# Designing a helical minibinder for Enterococcus FliS

This site on the Enterococcus flagellar export chaperone FliS mixes hydrophobic side chains with acids and amides. A binder has to cover the greasy surface closely while leaving each polar group either a partner or access to water.

Target sequence: MKMYQKKPDQYLKNQVMSASPNKLIEMLMEAGIKNIRLGVLALEMKQVVKAGEYFIKAQDIVSELRYSINSEIESEIPDQLIQLYDFMYNQLVIGNVDQDIQVLQDVQKMLTELLETWKELTEQQ

Starting binder, 69 residues: SNLPGPKTLEEARRVLANIRRFFRRVRDALRKEDAGDISDEEREELRRIVREFLVVVLAITGTDAEEAQ

A model of the two together, with the target as the first chain:
């Protein structure tokens, strides 16, 4: 008697890879990047109040990404991602207060690189 | 507050690089499985990598509490 071992793994893989929450995470990262970019543009145009509104939205988005992670799953990658989002949130606060474009652009770049890798993995190739 | 984790941009970049390395390892494993010319031992290793990834995705999307059970 041979166990039919392929179906449970393939079923779980298909369920996870096709889940709409993957698209939601992608859309949140895109929105975070967009708000940082718009905030930096506003700073370059000397529109400090408008820039702050964009950076607060970016902070809210990063917070949403961070708190959507199920921290009860003990694994290295989710824990590292939580730590990375916490860092990004703090840097957005600092960059906003100090109007430090370099700090803000560094966060934008990190989030962009994360999004690129997420899309590479979760979208069919 | 400074919880355990990166405090500098350089430290944060290393964390990001590790996360990206893991995701690319999974991508490569999926491509190798699709190629179809692998030993049973290689196939079982690829399955372990994919299962680790599924746990990670469930954590990241917050969906495992109700679907994994």

All structures and binding effects here come from computation rather than measurement.

The binder's first helix sets Ala12, Leu16, Ile19 and Phe23 against a hydrophobic stretch that includes target Leu81, Leu84, Phe87 and Trp118, while its arginines pair with target Asp106, Glu113 and Glu120. The second helix adds mostly nonpolar contacts. Each design below is built on, and compared with, the best one so far, called the working design.

## R51K

With R51K, the binder is predicted to grip the target about as well as before, so Arg51 stays. Neither arginine nor lysine holds a steady target contact from this second-helix position, and the swap preserves the positive charge.

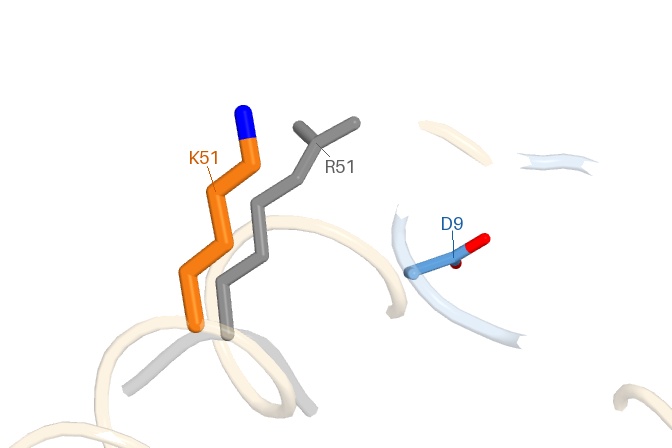
R51K near target Asp9, with the old side chain gray, the new one orange and the target blue. In every panel, a dashed line is a polar contact in that particular model; the text goes by what most predictions agree on, which may be fewer bonds.

## G62Q and D64L

Predicted binding by the G62Q/D64L variant resembles that of the working design. Both original loop residues only graze the target. Gln62 now hydrogen-bonds to target Asn70, and Leu64 rests against target Ile25 and Ser68. However, binder Glu67 comes near the like charge of target Glu64, and binder Arg13 loses its salt bridge to target Asp106. These effects may cancel, and neither change is kept.

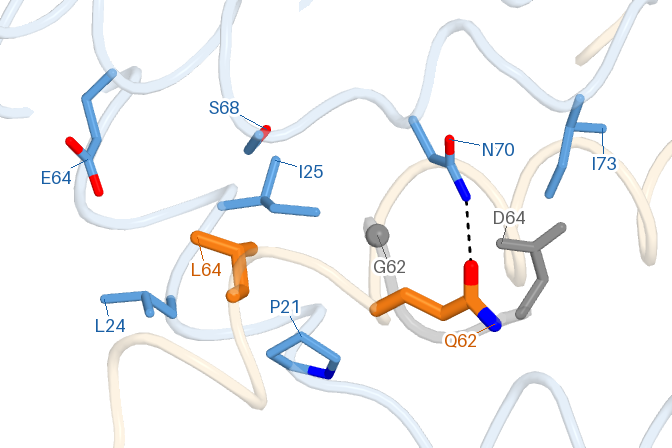
G62Q and D64L near target Ile25, Glu64, Ser68 and Asn70, with the old binder laid onto the new pose.

## L3F

L3F yields parity in predicted affinity and is set aside. Leu3, in the binder's opening loop, has no steady partner, and phenylalanine only brushes target Gln83, probably burying too little of its ring to matter.

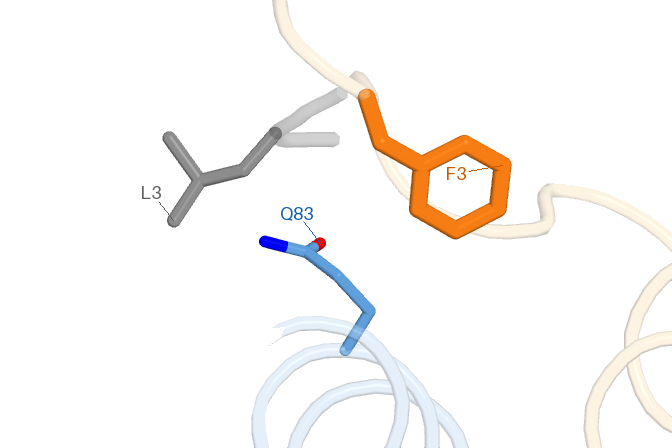
L3F beside target Gln83, with the old binder superimposed on the new pose.

## V15Q and R24Y

When you put V15Q and R24Y into the first helix, computed affinity holds. Gln15 retains valine's contact with target Gln80 and adds hydrogen bonds to that residue's backbone and to target Gln83. Tyr24 leans on target Thr117 but gives up arginine's salt bridge to target Glu120. The changes could be offsetting or individually neutral, and neither is carried forward.

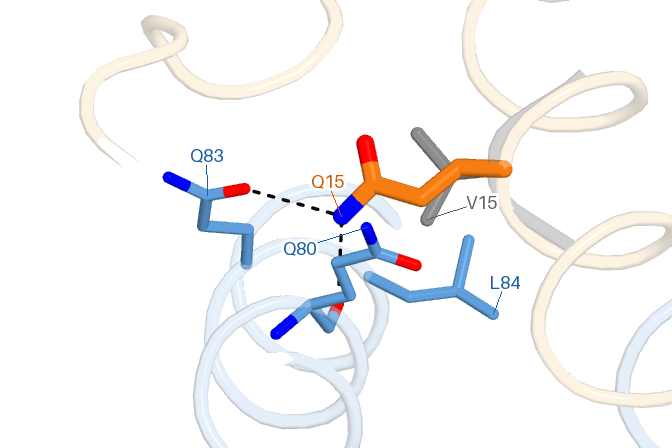
V15Q with target Gln80, Gln83 and Leu84.

## A59K

The modelled affinity of the A59K variant comes out even with the working design, so Ala59 stays. This second-helix alanine nestles against target Ile73 and Pro78 and makes a backbone hydrogen bond to target Asn70. Lysine instead lies along target Ile69 and Asn70. Nearby, binder Ile60 loses touch with target Leu81 while contacts form elsewhere, suggesting a rearrangement without net benefit.

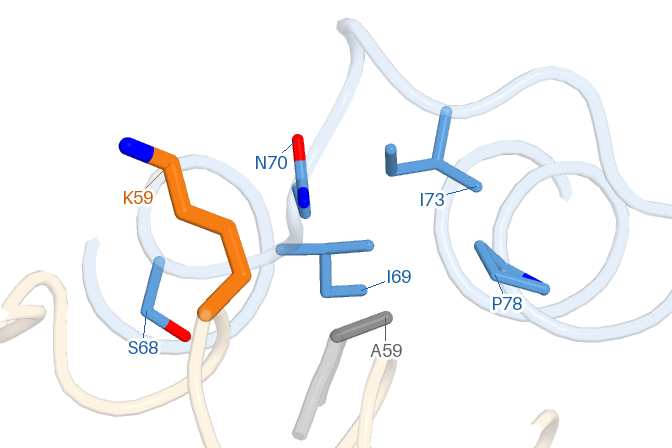
A59K among target Ile69, Asn70, Ile73 and Pro78.

## L16Y and I60W

With L16Y and I60W, the binder is predicted to grip the target far worse, and both changes are dropped. Leu16 on the first helix fits against target Leu84, Met110 and Leu114, while Ile60 on the second meets target Leu81 and Trp118. The variant cannot be placed reliably, so its contacts are unknown. Larger rings plausibly overcrowd this hydrophobic surface, but either change, or both, could be responsible.

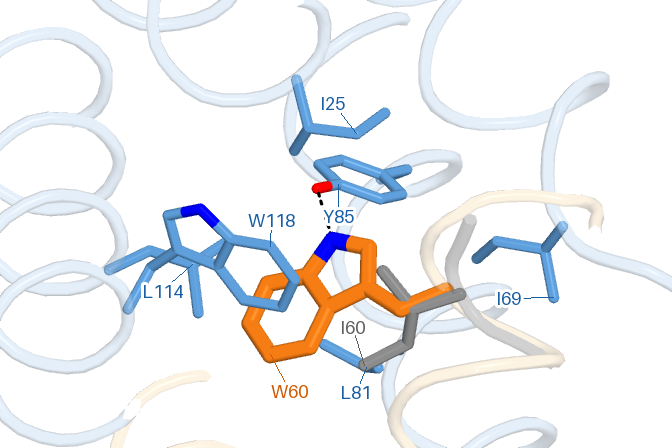
I60W with target Ile25, Leu81, Tyr85 and Trp118.

## P4L

Predicted binding by the P4L variant matches that of the working design, which keeps Pro4. This loop proline only skims target Gln83, and leucine finds no lasting contact, so little changes at the interface.

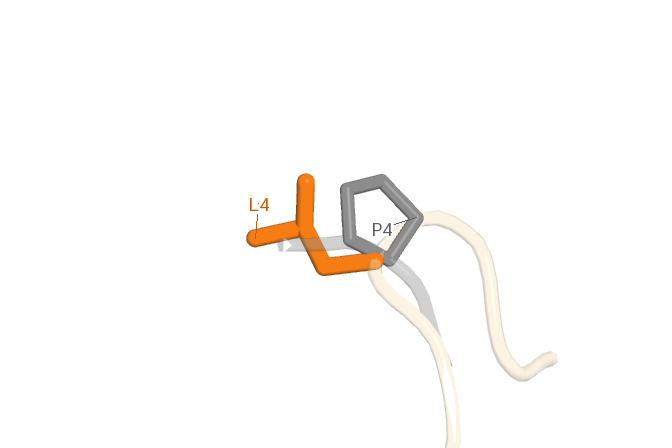
P4L, with no target residue close enough to be drawn.

## T63L

T63L leaves predicted affinity level and is not retained. Thr63, in the loop after the second helix, makes glancing contact with target Pro21, whereas leucine settles against nothing on the target. Added hydrophobic surface generally helps only if it gets buried.

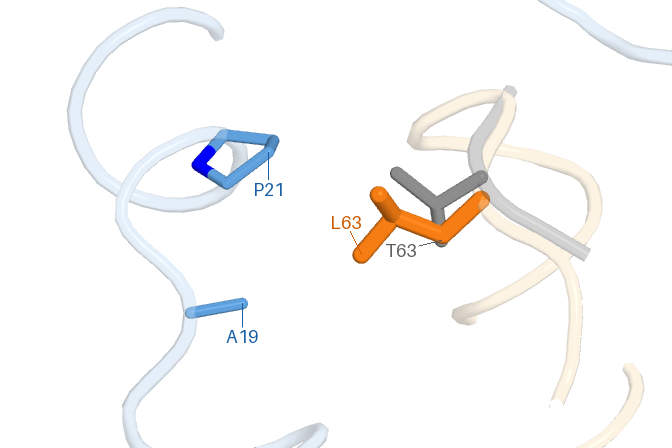
T63L near target Ala19 and Pro21.

## I19V

When you put I19V into the first helix, affinity is expected to hold. Ile19 touches target Gln80 and Leu81, and valine, one carbon smaller, keeps only the latter as neighboring contacts shift. Preserving that hydrophobic contact may be enough. The working design keeps isoleucine.

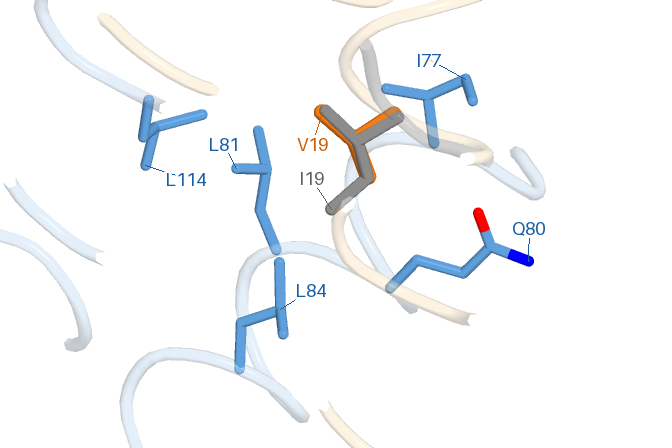
I19V among target Ile77, Gln80, Leu81 and Leu84.

## L30D

Set against the working design, the computed affinity of the L30D variant comes out even, and Leu30 stays. This first-helix leucine just reaches target Lys13 and Leu121. Aspartate could in principle pair with the lysine, but it forms no steady contact: a nearby opposite charge does not guarantee a salt bridge.

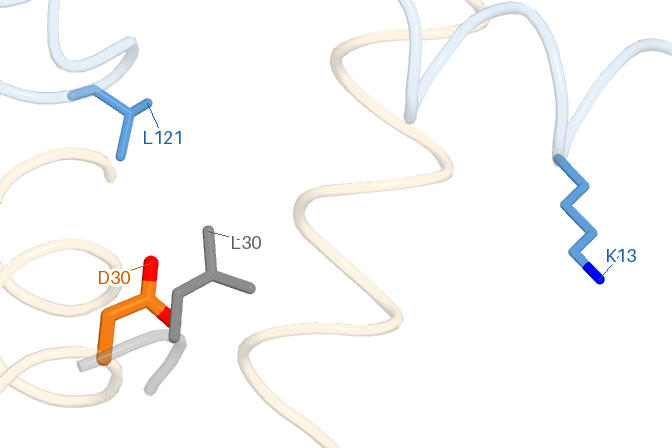
L30D with target Lys13 and Leu121.

## A12V

With A12V, the binder's predicted grip is far worse, so the change is rejected. Ala12 on the first helix sits against target Phe87, and the valine variant has no trustworthy bound arrangement. The likely reading is that this spot has room for a methyl group but not a branched side chain. Valine's lower helix propensity may also contribute.

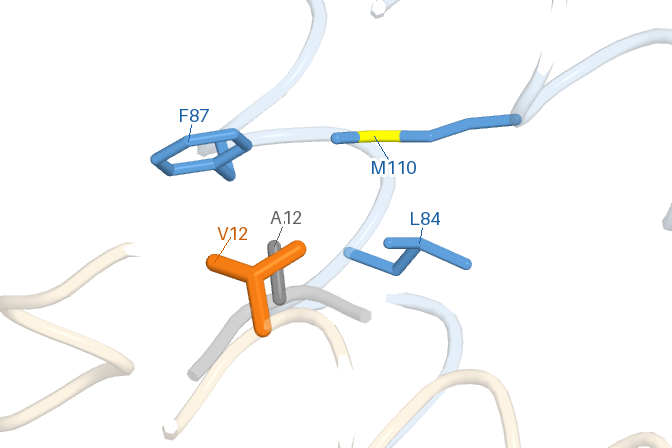
A12V beside target Leu84, Phe87 and Met110.

## L58A

Predicted binding by the L58A variant surpasses that of the working design, and the change is carried forward. Leucine and alanine both merely graze target Ile73 from this second-helix position, so local contacts do not explain the gain. Elsewhere, binder Leu30 and Val50 now reach target Val16, and binder Val57 meets target Ser20. Removing bulk may let the helices settle more closely.

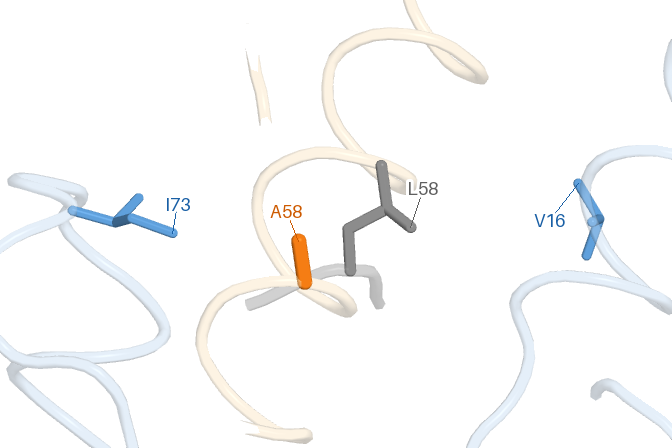
L58A with target Val16 and Ile73.

## F22Y and V57Q

F22Y with V57Q gives a gain in predicted affinity, and both join L58A in the working design. On the first helix, Tyr22 covers target Ile77 as phenylalanine did. On the second, Val57 lay against target Ser20 and Pro21, whereas Gln57 hydrogen-bonds to target Asn22 and the backbone of target Val16. An amide that both donates and accepts hydrogen bonds seems suited to this polar patch. Still, other contacts shift too, and neither change is tested alone, so the credit belongs to the pair.

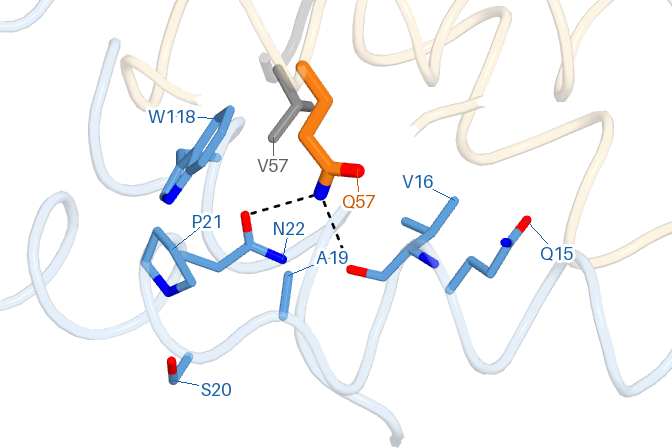
V57Q among target Val16, Ser20, Pro21 and Asn22.

## N18A

When you put N18A into the first helix, modelled affinity holds, and Asn18 stays. Asparagine hydrogen-bonds to target Gln80, while alanine scarcely reaches that residue or target Ile77. The bond appears to be worth little, as is common where water can substitute.

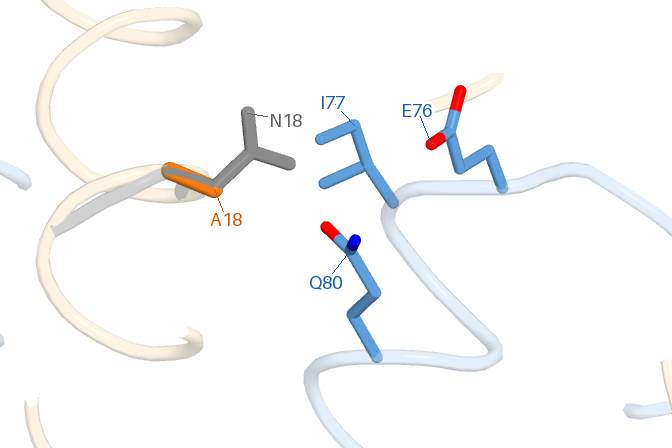
N18A near target Glu76, Ile77 and Gln80.

## R47L

The predicted affinity of the R47L variant comes out level with the working design, which keeps Arg47. This second-helix arginine forms a salt bridge with target Asp9 and touches target Leu12, while leucine simply rests against the aspartate. The ion pair may do little more than repay the cost of shedding water.

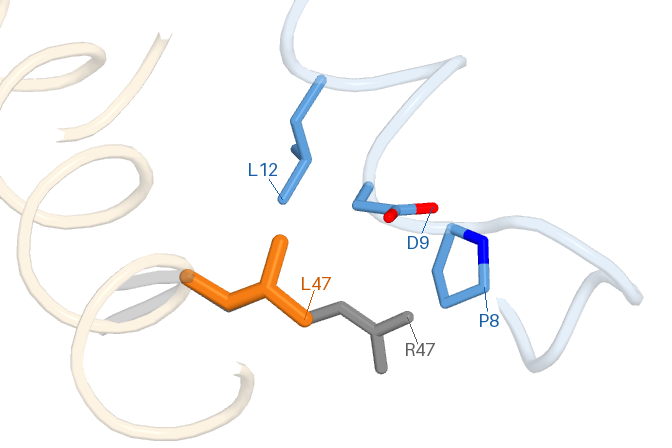
R47L with target Pro8, Asp9 and Leu12.

## N18S and L54Q

With N18S and L54Q, the binder is expected to grip the target about the same, and neither change is kept. Ser18 preserves the first helix's hydrogen bond to target Gln80. On the second helix, Leu54 contacts target Gln15 and Val16, while glutamine lets go of the valine and adds a hydrogen bond to target Gln15. That may be an even trade.

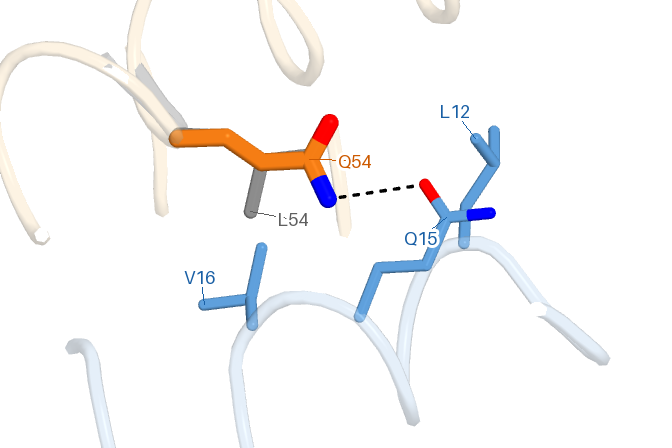
L54Q beside target Leu12, Gln15 and Val16.

## E33L

Predicted binding by the E33L variant exceeds that of the working design, and the change is adopted. Both side chains lie against target Asp9 from the first helix, but leucine does so without bringing a negative charge up to an acid. Relief of that repulsion is a plausible cause, and a new contact between binder Thr63 and target Pro21 may contribute.

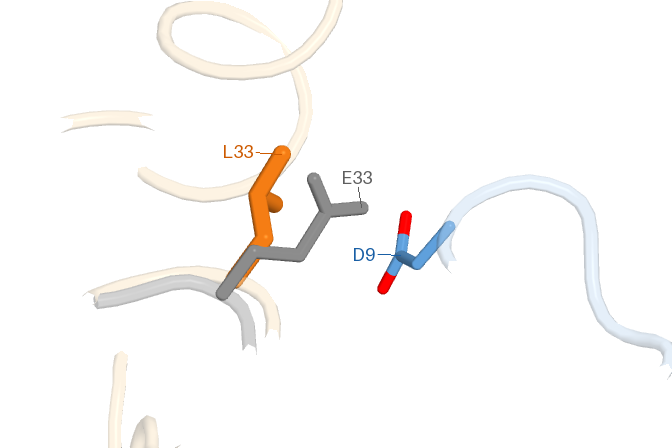
E33L next to target Asp9.

## What FliS wants from a binder

The best design overall carries F22Y, E33L, V57Q and L58A. It is predicted to bind far better than the starting binder, with a confidently modelled interface.

Final sequence: SNLPGPKTLEEARRVLANIRRYFRRVRDALRKLDAGDISDEEREELRRIVREFLVVQAAITGTDAEEAQ

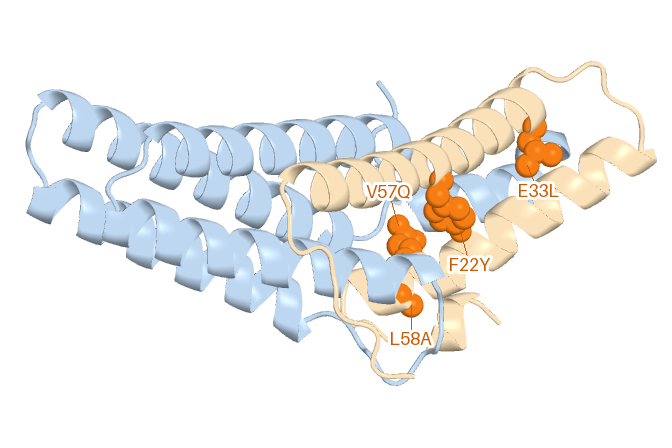
The final complex, with the target pale blue, the binder pale orange and the side chains changed from the start as orange spheres.

The predictions favor a closely fitted hydrophobic center: a small Ala12 against target Phe87, and aliphatic side chains at binder positions 16, 19 and 60 over target Leu81, Leu84, Met110 and Trp118. Position 19 tolerates trimming to valine. Binder Phe23 and Phe53 extend this surface, and binder Arg13, Arg20 and Arg27 pair with target acids, though none of these is varied.

Around that center, the predictions favor alanine at binder position 58, uncharged leucine at 33 beside target Asp9, and hydrogen-bonding Gln57 near target Asn22 together with aromatic Tyr22 over target Ile77. The loop changes bring no predicted benefit, and gaining or losing a polar contact often makes little difference. What the predictions most strongly disfavor is extra bulk in the center, whether valine at binder position 12 or the combination of tyrosine at 16 and tryptophan at 60.